A tyrosine on one of the target's strands marks this site, its ring flanked by phenylalanine and leucine, with a greasy stretch of helix nearby. The target is a bacterial DUF3718 domain-containing protein, and the binder is a nanobody, numbered sequentially rather than by an antibody scheme.

Target: MKVILFLVISGISNGSDEAFNYQLQKEYTDTKECVQASIIMRKVLRAEDNLQARETDVFAHCEISKEGLNAEEYSQESNKIRRLEKFYTTTKW

Starting nanobody: EVQLVESGGGLVQAGGSLRLSCVASGIDGSLEIMAWYRQPPGNERDWVATIIGDNKRYADSVKGRFTVSRDNAKNTLYLQMNSLEPEDTATYYCWDIWNLIWGQGTLVTVSS

Here is the predicted structure of the unmutated complex.
């Protein structure tokens, strides 16, 4: 089973009017690992924004590949991701 | 596997300068999202600086004194530290946020 971490970081560069946008993705075989990574990246990058009062948007999310899954299986695995995200958001790392 | 090794720490007088290096091996597109953290003796790790592509971010306490930079040809992250103060005394760590890998740290001691 493939799980893909999507990371998008966007905002305005320091001292510039230019917007920036960084998009990266990485494959995982373990849904738990993907979700843990996404939460850590989101927390770290957003915490820096809060300390700097910056307008940087951080999106980090894991998505299951649809290959070999019917709509119900895809929905069930996607719900597992949401449950893991909720759990790890409240867990100290 | 990505590994990070910091170097360049040492003892320096207040007002002095140091340049830290963080050499990466086993790169997997990793130098795009990197950070420096520091841990003062007996305290928690504090954020110092982050580099995301060409975008650089600094903690207020180091703005204007520290500069983060990257040399992709050498797979190396740098932290140039100027106008050092005793409060900058800490173990400095580089962190590959994309791969969630920490370096081992390098000690900086700033004497008054």
């Amino acid at each position: 089973m493939k799980v893909i971490l999507f990371l998008v970081i966007s905002g305005i560069s320091n001292g510039s009017d230019e917007a920036f946008n960084y998009q990266l993705q990485k494959e995982y075989t373990d849904t738990k690992e993907c979700v843990q990574a996404s939460i850590i990246m989101r927390k770290v990058l957003r915490a820096e924004d809060n300390l700097q009062a910056r307008e940087t948007d951080v999106f980090a999310h894991c998505e299951i590949s649809k290959e070999g899954l019917n709509a119900e299986e895809y929905s069930q695995e996607s719900n597992k991701i949401r449950r893991l995200e909720k759990f790890y958001t409240t867990t100290k790392w | 596997e990505v590994q990070l090794v910091e170097s360049g720490g040492g003892l320096v007088q207040a007002g002095g300068s140091l340049r830290l290096s963080c050499v990466a091996s086993g790169i997997d597109g990793s130098l795009e999202i990197m950070a420096w953290y520091r841990q003062p003796p007996g305290n928690e790790r504090d954020w110092v600086a982050t580099i995301i592509g060409d975008n650089k971010r600094y903690a207020d306490s180091v703005k204007g004194r520290f500069t983060v930079s990257r040399d992709n040809a050498k797979n190396t992250l740098y932290l140039q530290m100027n106008s050092l103060e005793p409060e900058d005394t800490a173990t400095y760590y580089c962190w590959d946020i994309w791969n969630l890998i920490w370096g081992q740290g390098t000690l900086v001691t700033v004497s008054s």

Both the structures and the calls on whether a mutation helps binding come from computation, not measurement.

## Mutant 1: D28T, K56P

For D28T with K56P, the model expects binding to rise. Position 28 in CDR1 has no lasting target contact either way, and position 56 in CDR2 only grazes target Asn14. Proline may stiffen the loop, but the contacts don't explain the gain. Both mutations are kept.

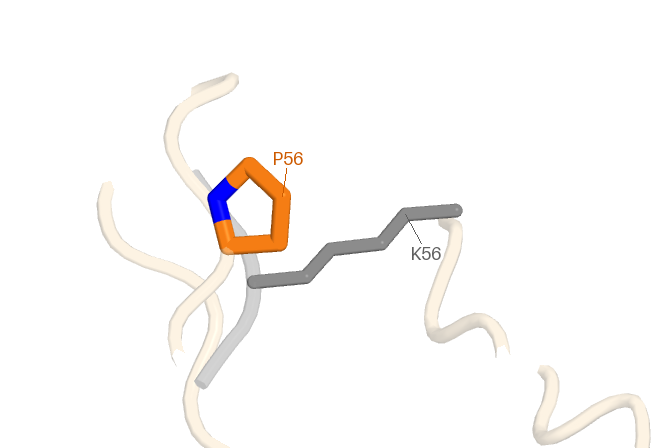
K56P, with the old side chain gray and the new one orange; no target residue (blue in close-ups) is near enough to draw. Here and below, any dashes link polar atoms that lie close in one sampled model; the text follows the consensus of the predictions, so the two can differ.

## Mutant 2: G53A, I97V

This mutant's affinity is estimated to be lower than that of the best design so far. Ala53 in CDR2 rests on target Tyr22, which glycine hardly reached. In CDR3, Ile97 skimmed target Met41, Val44 and Leu45, while valine settles against Leu45. Neither contact explains the drop.

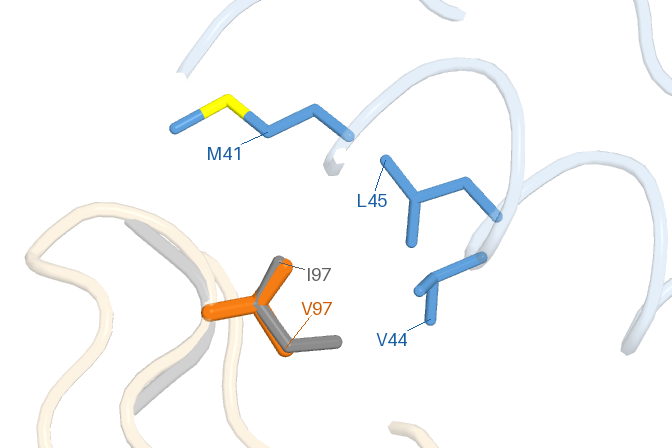
I97V beside target Met41, Val44 and Leu45.

## Mutant 3: P56L, I97V

The predicted outcome against the best design so far is a loss. Leu56 grazes target Asn14 as proline did, and Val97 again meets target Leu45. Shortening Ile97 is the shared suspect in these losses, though it is never tested alone.

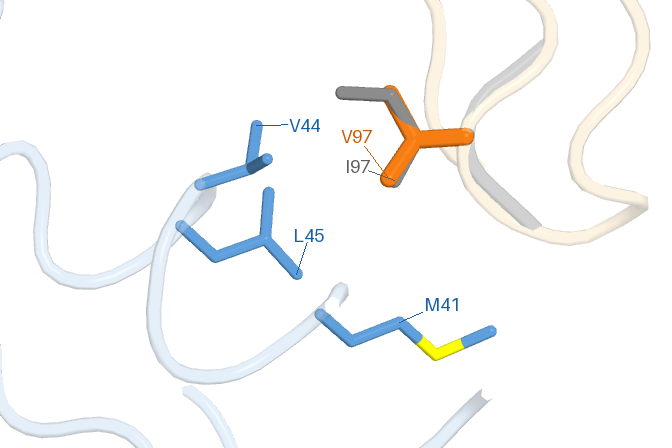
I97V with target Met41, Val44 and Leu45.

## Mutant 4: R57Y, N99G

The computed effect of R57Y with N99G is strongly negative. Arg57 in CDR2 hydrogen-bonds to target Thr56 and the Ile12 backbone, and Asn99 in CDR3 to target Lys26. Glycine has no side chain to offer that lysine, but the mutant cannot be placed reliably, so the blame stays shared.

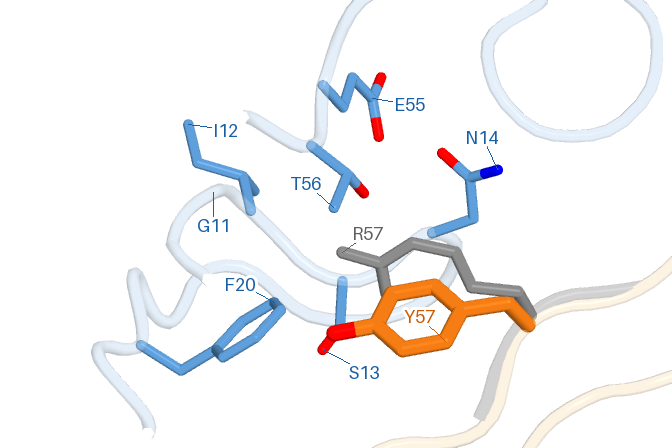
R57Y laid onto the earlier pose, near target Ile12, Phe20 and Thr56.

## Mutant 5: W95N, I97Y

With W95N and I97Y, predicted affinity decreases sharply, and no dependable binding mode emerges. Trp95 in CDR3 covers target Ile40 and Val44, with Ile97 beside the same helix. A small amide probably covers that greasy surface poorly, and tyrosine may crowd it.

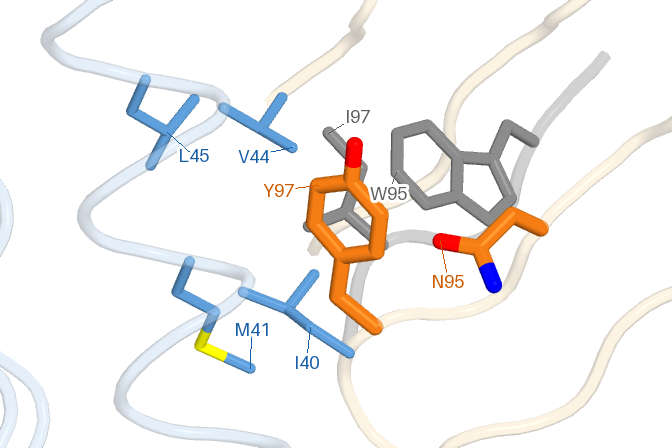
W95N and I97Y by target Ile40, Met41, Val44 and Leu45.

## Mutant 6: I33N, R57D

For I33N with R57D, the model expects binding to fall steeply and finds no convincing pose. Ile33 in CDR1 lies against target Leu24, an unlikely partner for polar asparagine. Aspartate reverses Arg57's charge and cannot donate its hydrogen bonds. Either could be responsible.

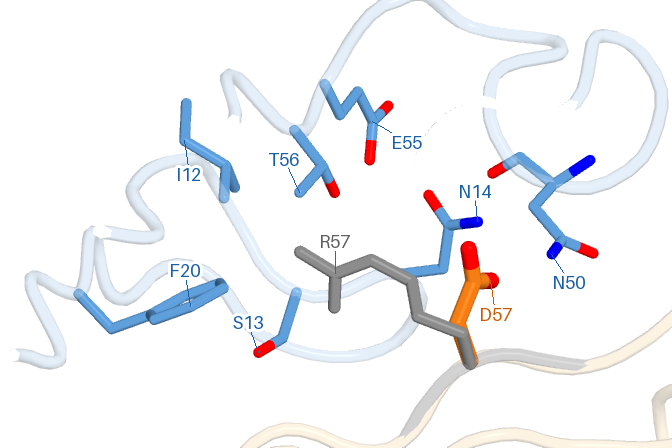
R57D laid onto the earlier pose, near target Ile12, Phe20 and Thr56.

## Mutant 7: N55I, W95Y

Affinity is estimated to stay close to that of the best design so far. In CDR2, Ile55 gives up asparagine's hydrogen bond to target Ser13 but still touches target Phe20. Tyr95 keeps target Val44 and loses Ile40, while the binder's Ile97 closes on target Leu45. A smaller aromatic seems tolerable at 95, but neither mutation is kept.

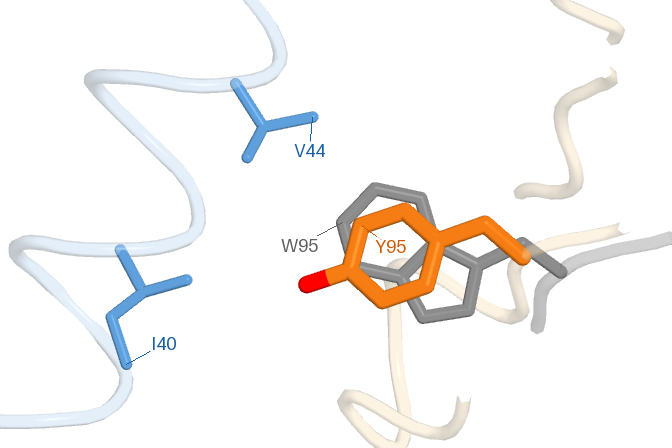
W95Y against target Ile40 and Val44.

## Mutant 8: E32K, G53I

The predicted outcome for E32K with G53I is a gain. Lys32 in CDR1 keeps glutamate's contact with target Leu24 but loses its packing and hydrogen bond with target Tyr22. Ile53 now spans both residues, and the binder's Asn55 picks up a hydrogen bond to Tyr22. Covering this hydrophobic strand surface plausibly helps, though the mutations can't be separated. Both are kept.

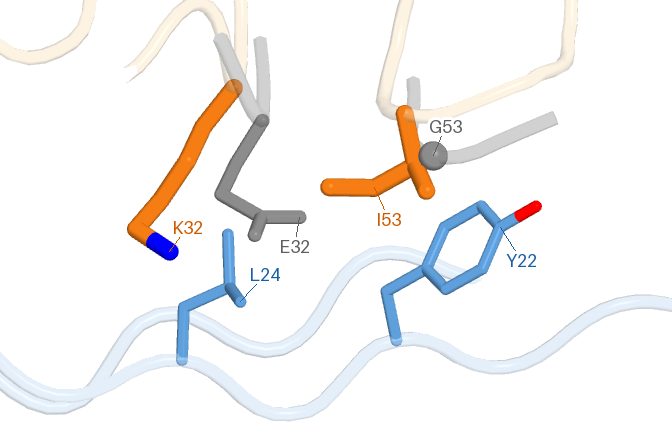
E32K and G53I beside target Tyr22 and Leu24.

## Mutant 9: I53G, N55V

The modelled effect of I53G with N55V is neutral. Glycine gives up the packing on target Tyr22 and Leu24. Val55 retains target Phe20 but loses asparagine's hydrogen bonds to target Ser13 and Tyr22. The binder's Ile33 now reaches Tyr22, perhaps compensating, so Ile53 does not look indispensable. The best design so far stands.

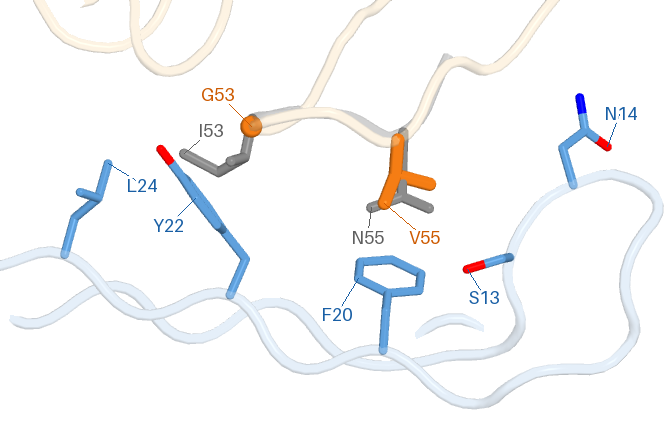
I53G and N55V near target Ser13, Phe20, Tyr22 and Leu24.

## Mutant 10: D54Y, R57L

As a result of D54Y and R57L, predicted affinity increases. Position 54 in CDR2 only brushes target Tyr22 before and after. Leu57 trades arginine's hydrogen bonds to target Ile12 and Thr56 for packing against target Ser13.

Around it, the binder's Pro56 and Tyr58 gain backbone hydrogen bonds to target Ser13 and Asn14, and its Ile52 reaches target Phe20. Framework Tyr37 and Trp47 lose their hydrogen bonds to target Glu48. A closer fit of CDR2 may outweigh those losses. Both mutations are kept.

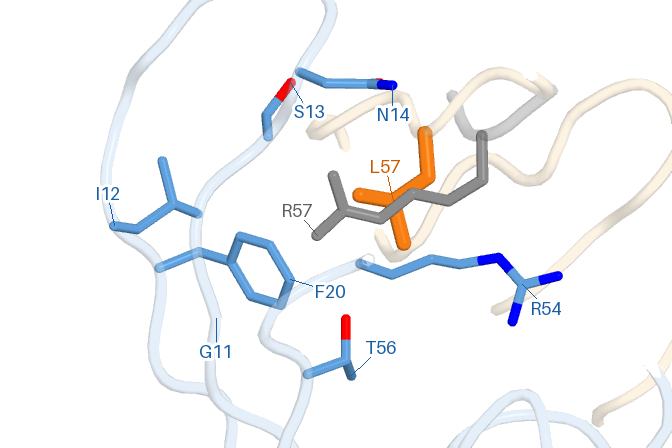
R57L among target Ile12, Ser13, Asn14, Phe20 and Thr56.

## Mutant 11: Y58N, N99I

For Y58N with N99I, the model expects binding to fall. Asn58 in CDR2 preserves the backbone bond to target Asn14 but loses the ring's contact with target Gly15. Ile99 cannot hydrogen-bond to target Lys26 as asparagine did. The binder's Pro56 and Leu57 also slip off target Ser13, suggesting a looser loop.

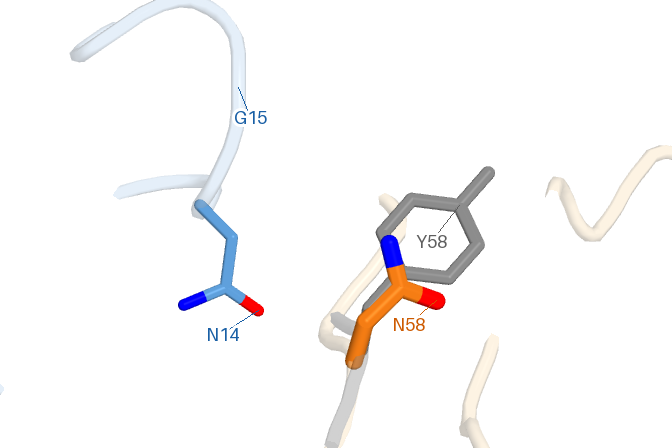
Y58N next to target Asn14 and Gly15.

## Mutant 12: T50L, I52H

Affinity is estimated to be far below that of the best design so far, with no trustworthy pose. In CDR2, Thr50 scarcely meets target Leu45, while Ile52 nestles among target Ile9, Phe20 and Tyr22. Histidine is probably too polar for that cluster, although the bulkier Leu50 could also interfere.

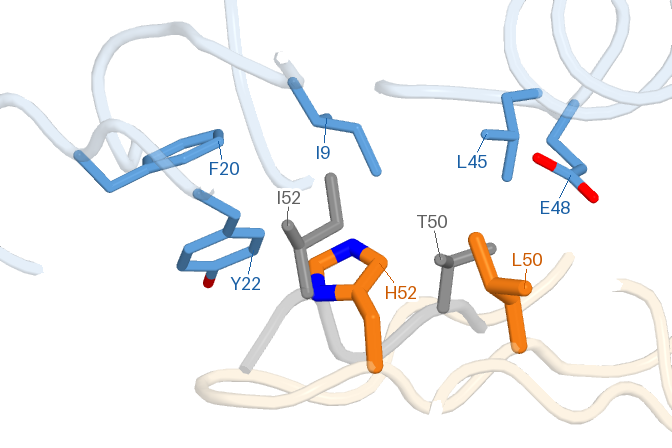
T50L and I52H near target Ile9, Phe20, Tyr22 and Leu45.

## Mutant 13: I52N, Y58T

The predicted outcome for I52N with Y58T is a heavy loss, and the binder's placement is uncertain. Asparagine replaces the isoleucine that meets target Ile9, Phe20 and Tyr22, and threonine removes the ring lying on target Gly15. Together with the histidine result, this suggests that 52 needs a hydrophobic side chain.

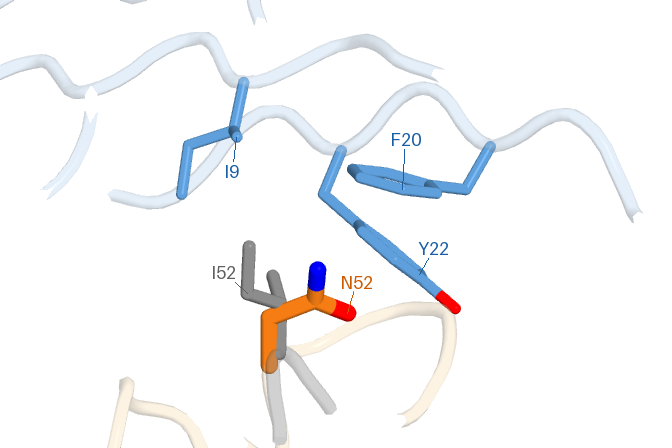
I52N laid onto the earlier pose, by target Ile9, Phe20 and Tyr22.

## Mutant 14: I33Q, N99T

The computed effect of I33Q with N99T is strongly negative, again without a reliable pose. Ile33 bridges target Leu24 and Leu45, where an amide would probably be buried without a partner. Threonine is polar but may not reach target Lys26 as Asn99 does.

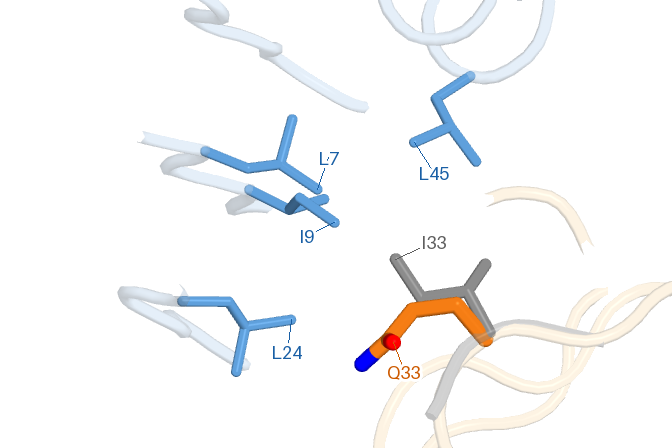
I33Q laid onto the earlier pose, near target Leu24 and Leu45.

## Mutant 15: I53G, P56K

With I53G and P56K, predicted affinity decreases sharply. Gly53 abandons the packing on target Tyr22 and Leu24, while Lys56 keeps the backbone bond to target Ser13. The binder's Asn55 loses its bond to Tyr22, and its Tyr58 leaves target Gly15. Since I53G was tolerated alongside N55V, losing proline is a suspect, perhaps leaving CDR2 too flexible when glycine is nearby.

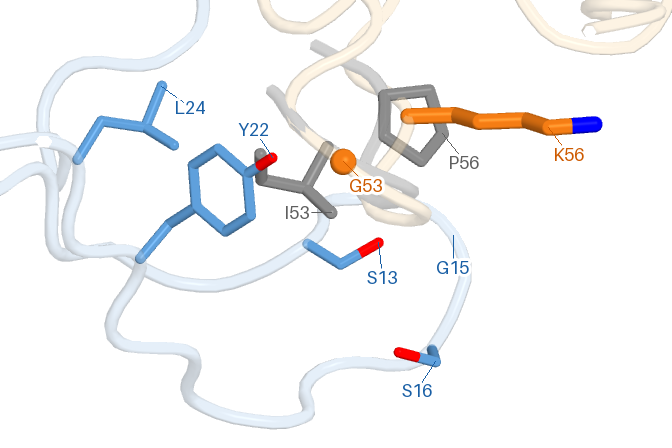
I53G and P56K near target Ser13, Gly15, Tyr22 and Leu24.

## Mutant 16: T50S, L57S

For T50S with L57S, the model expects binding to fall a long way. The binder shifts, and position 50 grazes target Asn50 instead of Leu45. Position 57 leaves target Ser13 for Asn50 and Gln52, hydrogen-bonding to the Asn50 backbone. The binder's Ile33 loses target Leu45 and its Ile52 loses target Ile9, packing that new polar contacts apparently cannot replace.

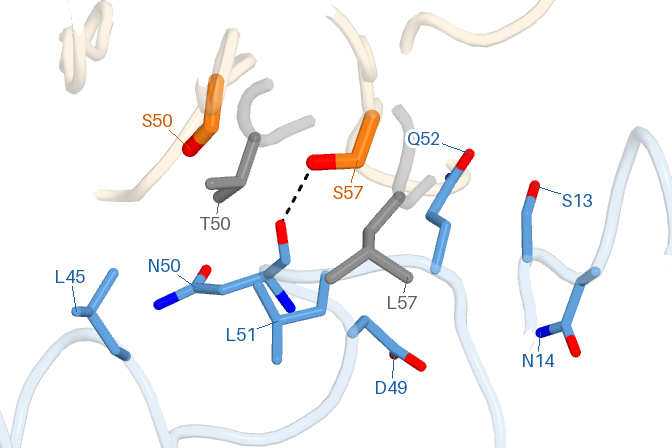
T50S and L57S near target Ser13, Leu45, Asn50 and Gln52.

## What the predictions favor

The best design overall is mutant 10, carrying D28T, E32K, G53I, D54Y, K56P and R57L. Its predicted binding is far better than the starting nanobody's, with moderate confidence in the interface.

Final nanobody: EVQLVESGGGLVQAGGSLRLSCVASGITGSLKIMAWYRQPPGNERDWVATIIIYNPLYADSVKGRFTVSRDNAKNTLYLQMNSLEPEDTATYYCWDIWNLIWGQGTLVTVSS

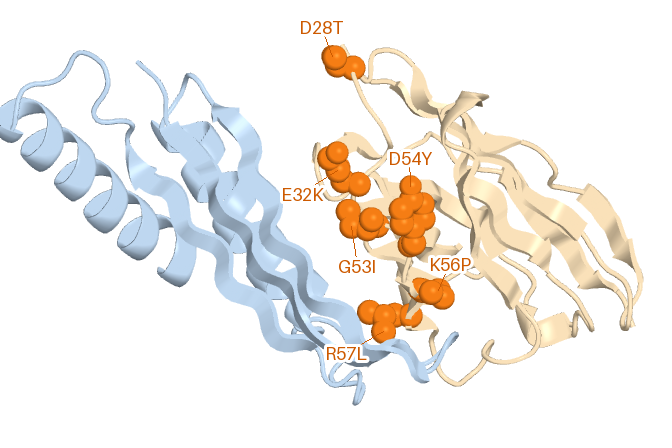
The final complex, with the target pale blue, the binder pale orange and mutated side chains as orange spheres.

Every mutant pairs two changes, so preferences at single positions are inferences. The predictions favor a hydrophobic center: binder Ile33 across target Leu24 and Leu45, and Ile52 against target Ile9, Phe20 and Tyr22, with Ile53 a more negotiable addition. On the target's helix, they favor an aromatic at binder position 95 and isoleucine at 97. Binder Trp98 spans target Leu7, Leu24 and Met41, and Leu100 meets target Ala37 and Ile40, though neither is varied.

At the edges, they favor binder Pro56, Leu57 and Tyr58 along target Ser13 to Gly15, and Asn99 to partner target Lys26, while position 55 tolerates branched hydrophobics. The changes to avoid, as modelled, are polar side chains at 33 or 52, small polar ones at 57, 58 or 95, replacing Pro56 or Asn99, and trading hydrophobic packing for peripheral hydrogen bonds.